# Fitting a nanobody to a polar sheet on an SRPBCC protein

An exposed β-sheet poses an awkward chemical problem. Its polar side chains are already well served by water, so a binder must replace the hydrogen bonds it displaces while covering whatever nonpolar surface is available. The site considered here, on an SRPBCC domain-containing protein from Rhodobacterales, consisted mostly of strands that mixed charged, polar and hydrophobic residues.

All structures and binding effects described here came from computational prediction, not from experiments.

The target sequence, possibly one domain of the protein: MTDQITPDTIKSERFLAAPPERVFQAWADREQRLEWDVPGNDWVIAEFQQDFREDGIETSRFGPEGDPVAESFGRFLNIDPPHRIVSAGVMRSASTGEVTSATMMTLHLEAEGDGTRLTLIDQSVFLGKGETADMRRHGWEEILDKLTRYIEQEGDE

The starting nanobody, 117 residues long: QVQLVESGGGLVQSGDSLRLSCTASGRSISFLSMGWYRQAPGKRRELVADIFSSGGTNYADSVKGRFTISRDNTKDTVYLQMNSLKPEDTAVYYCNAIDEERFEFYWGKGTQVTVSS

Structure prediction before any mutation:
């Protein structure tokens, strides 16, 4: 059975009340990534490896606790601190091992006043194996909301 | 197919040292990111340390300054030197490898480390 292949570009923006260096570190620091980089309230990151350098790998296995559903595998293509991260990779179903999408992700951080304008661009092809562009868009919105809370609640304490 | 074999676990007392070894076969470790996870009863498996093919390393905060990961590519072996062991370090320690070209995970069967007070 031939599955439908769907390309899509997802662009999300946020203003964060922190300088670009602080926002960049939330992406660059493995322990910080574990605090926000999964959608929803009931999901966890079961395994995460990050060689944060150009040509380094980044991997994540995540889902409900004890029942991971997805594995991301990526490689950094460009890192320009504190302003830009570009990576590319695939998502696999944790249950079947099938590649469900291929993605190039661009993070851009620009100083705006005392804070940061964050732009995230996800350029993907979805391979018809249950993962859809709408699910990815929704997932990014949830993740970016968690990142915003993570960064801004640190200032409240 | 990559196979990973751990060794060096055992029963020790608080304050002691142990060295774990993980030997890979089926692939030179020069192409692998390798590391150690541990799982205590009733807890999730957690990263202890990893070492990438580049030589870069990461450590869990709970082990920084006490544990050291290193690699010997001529023996296809990664080591975890564990100093100043505490009862909370008690767990099964699993060797893990990622083929950096194929993005595939491999796991060893684990070796028990038990630290008595």
């Amino acid at each position: 059975m031939t599955d439908q292949i769907t390309p899509d570009t997802i662009k999300s923006e946020r203003f964060l009340a922190a300088p670009p260096e602080r926002v960049f570190q939330a992406w660059a620091d493995r322990e910080q990534r574990l605090e926000w980089d999964v959608p929803g309230n009931d999901w966890v990151i079961a395994e995460f490896q990050q060689d944060f350098r150009e040509d380094g790998i980044e991997t994540s296995r995540f889902g409900p606790e004890g029942d991971p559903v997805a594995e991301s595998f990526g490689r950094f293509l460009n890192i320009d601190p504190p302003h830009r991260i570009v990576s590319a990779g695939v998502m696999r179903s944790a249950s079947t091992g099938e590649v469900t999408s291929a993605t190039m992700m661009t993070l851009h951080l620009e100083a705006e006043g005392d804070g940061t304008r964050l732009t995230l661009i996800d350029q993907s092809v979805f391979l018809g194996k249950g993962e859809t562009a709408d699910m990815r868009r929704h997932g990014w919105e949830e993740i970016l909301d968690k990142l915003t809370r993570y960064i801004e609640q640190e200032g409240d304490e | 197919q990559v196979q990973l074999v751990e060794s060096g676990g055992g029963l020790v007392q608080s304050g002691d040292s142990l060295r774990l070894s993980c030997t890979a076969s089926g692939r030179s470790i020069s192409f692998l990111s390798m590391g150690w996870y541990r799982q205590a009863p009733g807890k999730r498996r957690e990263l202890v340390a990893d070492i990438f093919s580049s030589g870069g390393t990461n450590y869990a905060d709970s082990v920084k300054g006490r544990f050291t990961i290193s690699r010997d590519n001529t023996k296809d072996t990664v080591y975890l030197q564990m100093n100043s062991l505490k009862p909370e370090d008690t767990a099964v320690y699993y060797c893990n490898a990622i083929d950096e070209e194929r993005f595939e995970f491999y796991w060893g069967k684990g070796t028990q480390v038990t630290v008595s007070s």

Residues are numbered sequentially along each chain, without an antibody numbering scheme. Every change was made to the nanobody, in its binding loops (CDR1 to CDR3), and judged against the working design, the best one up to that point.

## Round 1: R102Q+F105W

In CDR3, R102 only grazed target R92, while F105 rested on target T59 and F73. The short version for R102Q+F105W was better predicted binding, and both changes entered the working design.

Q102 remained marginal, but W105 kept the old contacts and added target E47 and Q49. The larger indole plausibly covered more of the sheet, although the two changes were not tested separately.

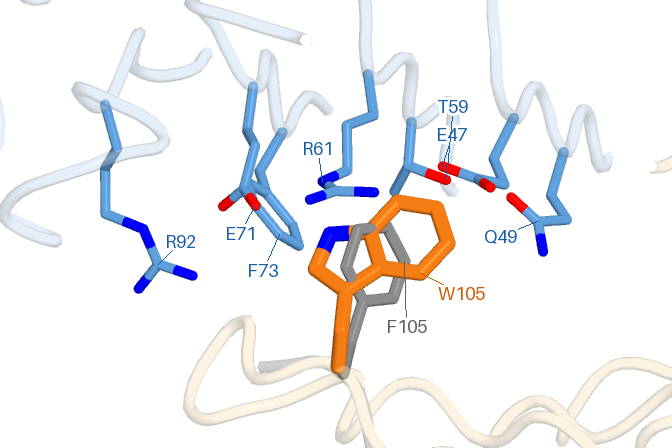
F105W, with the old side chain gray, the new one orange, and target residues including E47, Q49, T59 and F73 blue. In every panel, a dashed line is a polar contact in that particular model; the discussion ignores those that don't recur across predictions.

## Round 2: Y59W+W105Y

Y59 in CDR2 lay at the fringe of target E31, and W105 spanned target E47, Q49, T59 and F73. Y59W+W105Y left the nanobody a weaker binder in the prediction and was dropped.

Y105 hydrogen-bonded to target T59 and retained F73, but gave up E47 and Q49. Binder D50 also gained a bond to target Q49. These bonds apparently did not repay the lost coverage, though W59 may have shared the blame.

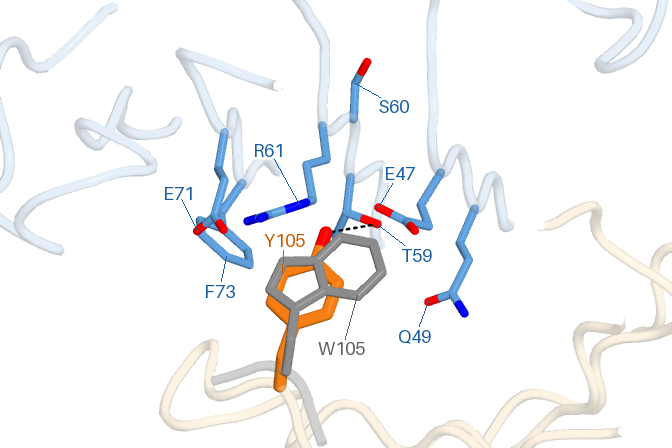
W105Y among target E47, Q49, T59 and F73.

## Round 3: E100R

E100 in CDR3 lay against target I57 and made a backbone hydrogen bond to target R75. With E100R, predicted binding suffered badly, so the glutamate stayed.

The variant could not be placed reliably on the target, leaving no contacts to interpret. Repulsion is a reasonable guess, since the change put a positive charge near target R75.

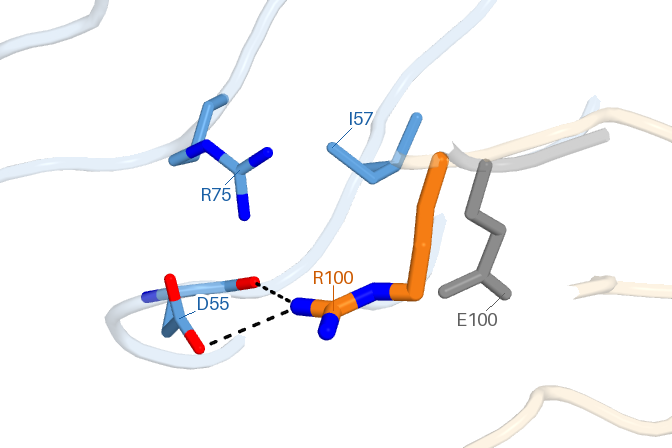
E100R beside target D55, I57 and R75.

## Round 4: S54W

The small CDR2 residue S54 hydrogen-bonded to target D51 and R53. Variant S54W brought a loss of predicted affinity and was set aside.

W54 still bonded to target D51 and leaned on both residues, but the bond to R53 disappeared. Binder F52 also lost target I57, and binder W105 lost target Q49. Accommodating the bulky ring may have loosened the fit elsewhere.

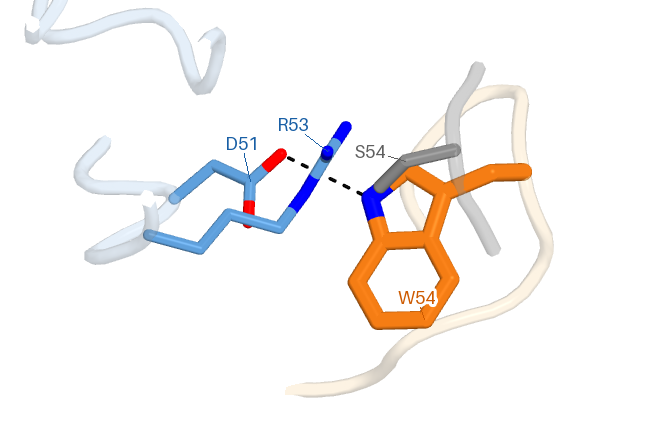
S54W next to target D51 and R53.

## Round 5: S33N

S33 in CDR1 made only glancing contact with target I57. On this target, S33N was predicted to be a large impairment, and serine was retained.

N33 pressed against target Q49 and hydrogen-bonded to it, while binder N96 lost its own bond to that glutamine. Packing of binder Y37 on target E47 and binder F52 on target I57 also vanished. The new amide seemingly competed for an occupied partner and disturbed its neighbours.

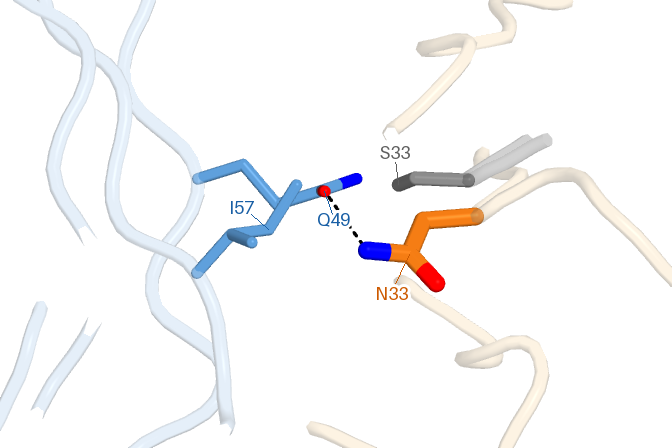
S33N with target Q49 and I57.

## Round 6: G56N

G56 in CDR2, having no side chain, scarcely reached target D51. In short, G56N was predicted to bind better, and it joined the working design.

N56 settled against target D51 and hydrogen-bonded to it, with no contacts lost elsewhere. An amide can donate a hydrogen bond to a carboxylate, and here it apparently had room to do so. Because this change came alone, the gain could be assigned to it.

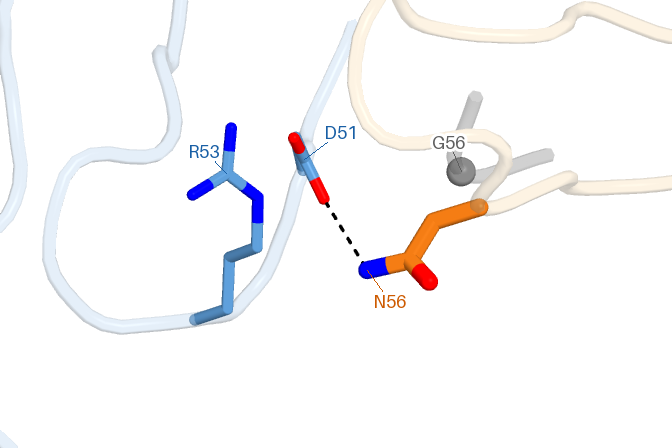
G56N near target D51 and R53.

## Round 7: S54Y+F103E

S54 now bonded to target D51 and rested against R53. F103 in CDR3 lay on target F73 and made a backbone hydrogen bond to target R92. S54Y+F103E left a much weaker predicted binder and was discarded.

Y54 kept only the contact with target R53. E103 stayed on target F73 and formed a salt bridge with R92, but binder W105 lost F73, and binder I98 shifted from target T59 to I57. An exposed salt bridge was probably poor compensation for an aromatic ring and the serine's hydrogen bond.

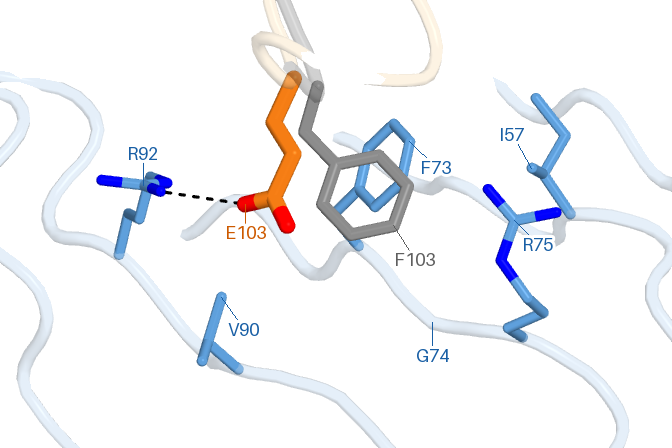
F103E amid target I57, F73, V90 and R92.

## Round 8: N58I+F103R

N58 in CDR2 touched target R30 and hydrogen-bonded to the backbone of target Q50, while F103 engaged target F73 and R92. As for N58I+F103R, modelled binding suffered, and neither change was kept.

I58, whose side chain cannot hydrogen-bond, hardly reached either former partner. R103 preserved the old contacts and added target V90, while binder E100 exchanged its backbone bond to target R75 for a salt bridge. Either the missing amide or the rearranged CDR3 contacts could have caused the decline.

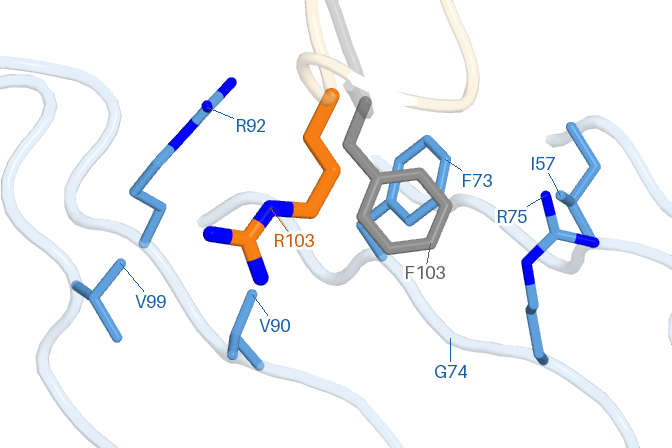
F103R with target F73, R75, V90 and R92.

## Round 9: N58K+W105F

N58 held target R30 and the Q50 backbone, and W105 covered target E47, Q49, T59 and F73. Variant N58K+W105F produced a large loss of predicted affinity, so the working design stood.

K58 merely brushed target A28 and Q50. F105 contacted target T59, E71 and F73 but missed E47 and Q49, and binder E100 lost its backbone bond to target R75. Weakening two loops at once may explain the size of the drop.

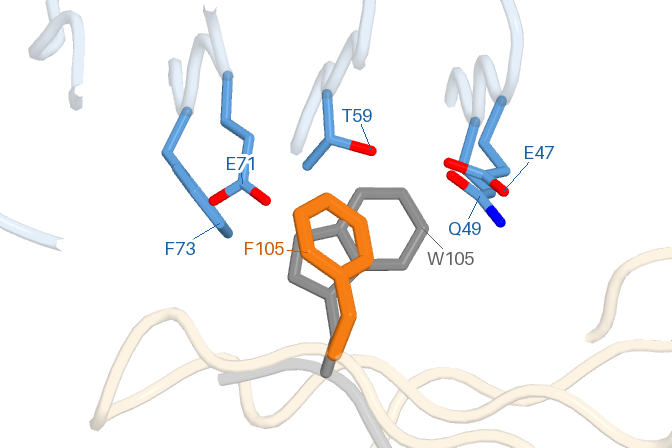
W105F over target E47, Q49, T59, E71 and F73.

## Round 10: N56G+N58K

Both asparagines made hydrogen bonds, N56 to target D51 and N58 to the target Q50 backbone. The prediction for N56G+N58K on the target was an impairment, and both asparagines stayed.

G56 had no lasting contact, K58 only skimmed target Q50, and binder F52 lost target Q49. Undoing the gain of round 6 probably contributed, which left the lysine's own cost uncertain.

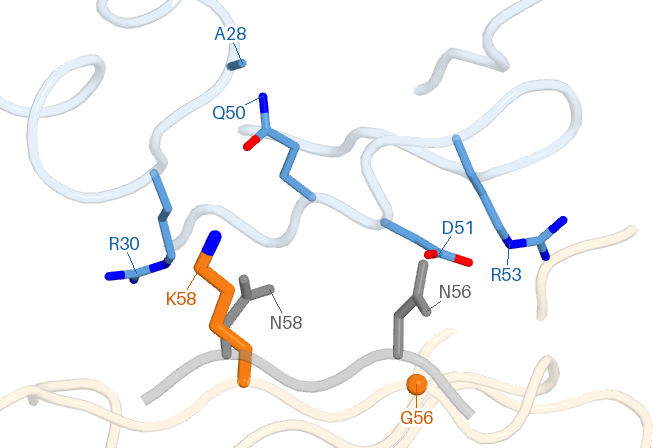
N56G+N58K alongside target R30, Q50, D51 and R53.

## Round 11: N56R+F103Y

N56 was bonded to target D51, and F103 met target F73 and R92. The short version for N56R+F103Y was much worse predicted binding, and the pair was rejected.

R56 formed a salt bridge with target D51, and Y103 preserved the phenylalanine's contacts. Elsewhere, binder R45 lost a salt bridge to target E47. This exchange did not readily explain so large a decline, and neither change could be singled out.

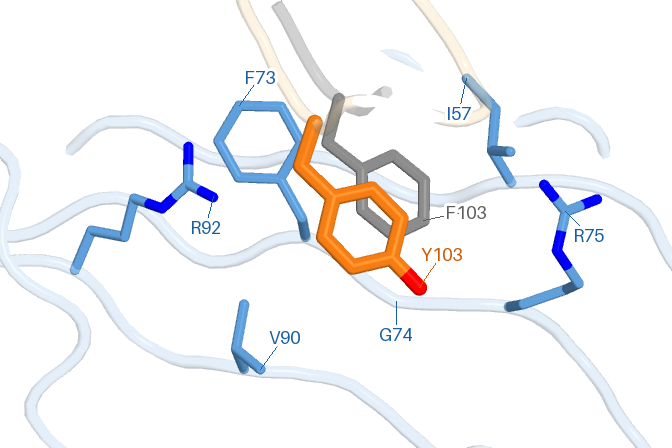
F103Y near target I57, F73, V90 and R92.

## Round 12: S54R+Y59P

S54 bonded to target D51 and touched R53, whereas Y59 barely reached target E31. S54R+Y59P left a binder predicted to be weaker and was not carried forward.

R54 lost the hydrogen bond and put its positive charge against target R53, while P59 had no stable contact. Binder N56 also stopped packing against target D51. Charge repulsion was a likely cost, and proline may have strained the backbone as well.

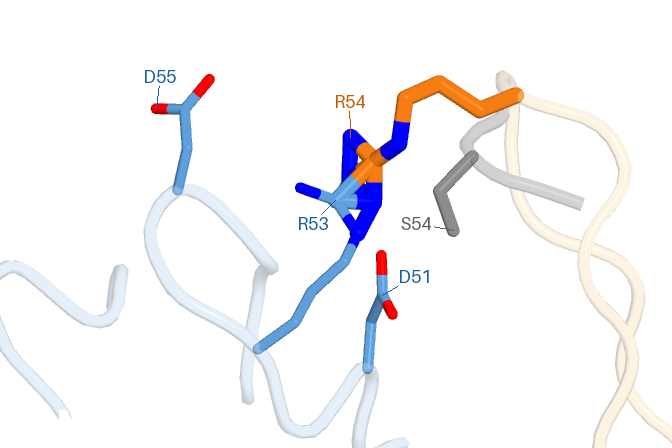
S54R beside target D51, R53 and D55.

## Round 13: D50G

Binder D50 in CDR2 had only a faint contact with target Q49. In the case of D50G, computed binding suffered, so the aspartate remained.

G50 touched target Q49 just as faintly, and the contacts offered no explanation. Glycine may have made the base of CDR2 more flexible or removed support for nearby side chains.

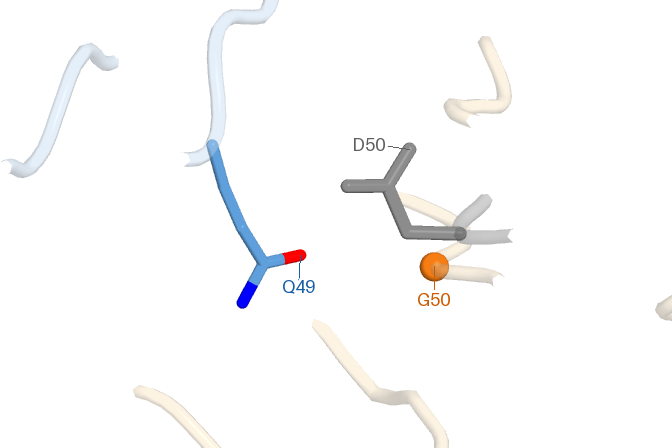
D50G with target Q49.

## Round 14: I98Y+F103Y

I98 in CDR3 sat on target Q49 and T59, while F103 contacted target F73 and R92. Variant I98Y+F103Y showed a steep loss of predicted affinity and was abandoned.

No trustworthy bound arrangement emerged. Y103 had still allowed one in round 11, so crowding by the larger Y98 was a natural suspect, though an unconfirmed one.

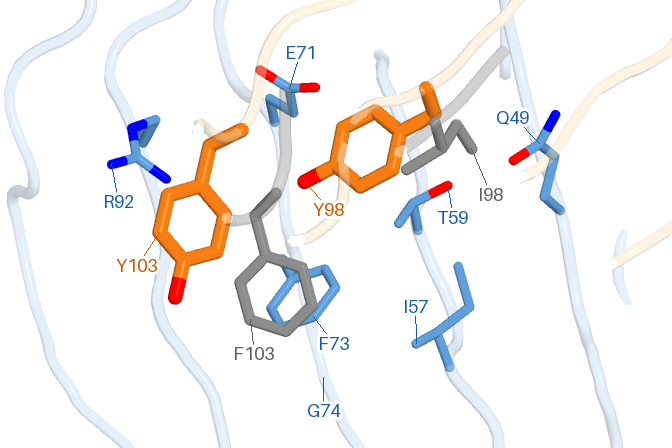
I98Y+F103Y among target Q49, T59, F73 and R92.

## Round 15: N56L+E100R

N56 hydrogen-bonded to target D51, and E100 contacted target I57 and R75. Against the target, N56L+E100R was modelled as a severe impairment, leaving the working design unchanged.

As in round 3, a variant carrying R100 had no dependable placement. That change had been very damaging alone, so any added cost of leucine, which cannot replace the amide's hydrogen bond, was hidden.

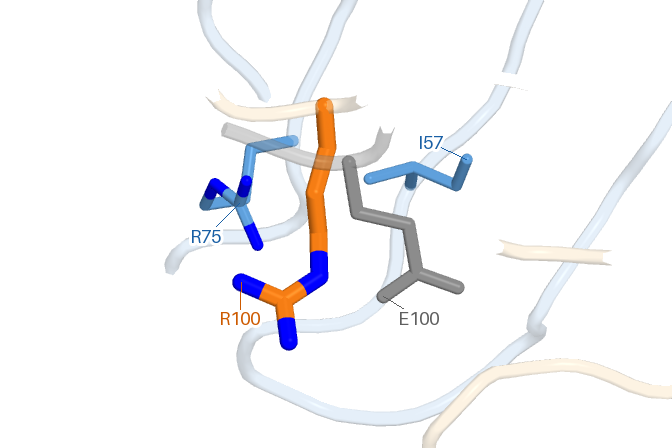
E100R near target I57 and R75, with the variant overlaid on the earlier design's pose.

## Round 16: F52W+N96D

F52 in CDR2 lay across target Q49, Q50, D51 and I57, and N96 in CDR3 hydrogen-bonded to target Q49. Put briefly, F52W+N96D gave better predicted binding, and both changes were adopted.

W52 covered the same residues, while D96 lost the bond and only grazed target Q49. Binder L47 gained contact with target Q49, binder W105 reached target S60, and binder Q102 made a backbone bond to target R92, although binder R44 no longer packed against target E65. The larger ring may have seated the interface more snugly, but the credit belonged to the pair.

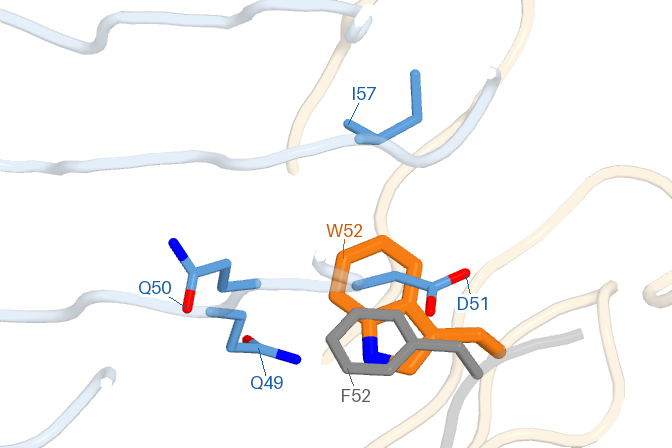
F52W across target Q49, Q50, D51 and I57.

## Round 17: W52F+E101R

W52 covered target Q49, Q50, D51 and I57, while E101 in CDR3 sat at the edge of target R75. W52F+E101R left the nanobody with weaker expected binding, and neither change was retained.

F52 touched the same residues, and R101 remained peripheral. Binder L47 lost its contact with target Q49, binder D50 traded a hydrogen bond to Q49 for simple packing, and binder F103 lost target I57. This fitted a preference for tryptophan at position 52, although a positive charge near target R75 could also have hurt.

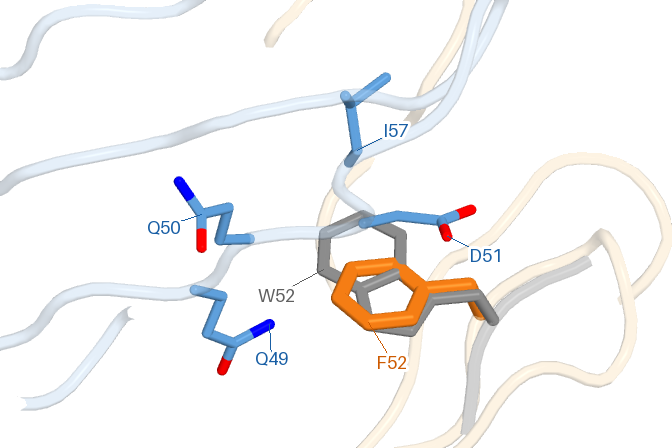
W52F against target Q49, Q50, D51 and I57.

## The resulting design

The best design overall came from round 16. It carried F52W+G56N+N96D+R102Q+F105W and was predicted to bind far better than the starting nanobody, with a confidently modelled interface.

Its sequence: QVQLVESGGGLVQSGDSLRLSCTASGRSISFLSMGWYRQAPGKRRELVADIWSSGNTNYADSVKGRFTISRDNTKDTVYLQMNSLKPEDTAVYYCDAIDEEQFEWYWGKGTQVTVSS

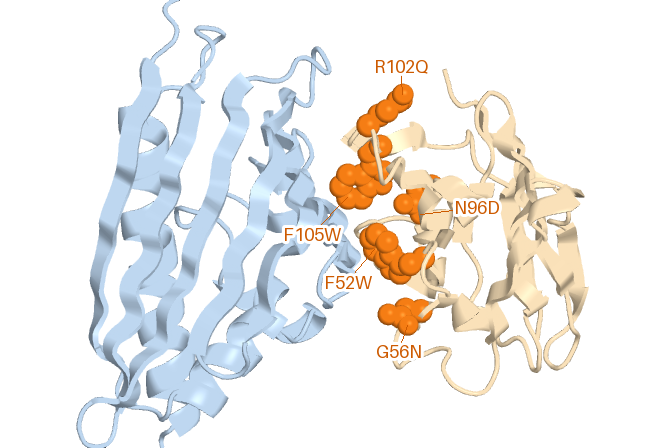
The whole final complex, with the target pale blue, the binder pale orange, and side chains that differ from the start as orange spheres.

## What this target wants from a binder

The predictions favored broad aromatic side chains across the sheet: binder W52 over target Q49 to D51 and I57, W105 reaching from target E47 to F73, and F103 on the hydrophobic patch of target I57, F73 and V90. Binder I98 added aliphatic packing on target Q49 and T59. These positions were only changed in pairs, so their individual preferences remained inferences.

Around those rings, the predictions favored short polar side chains. Binder S54 and N56 bonded to target D51, N58 to the target Q50 backbone, and D50 to target Q49. Binder E100 suited the neighbourhood of target R75. Unvaried residues also took part, including binder Y37 on target E47 and Q49, and salt bridges from binder R44, R45 and E104 to target E65, E47 and R92, respectively.

The clearest things to avoid, each tested alone, were arginine at binder position 100, tryptophan at 54, asparagine at 33 and glycine at 50. Variants that replaced binder N58, F103 or W105 also consistently fared worse. A new hydrogen bond or salt bridge did not ensure better predicted binding, and the one polar addition that helped by itself left the existing contacts intact.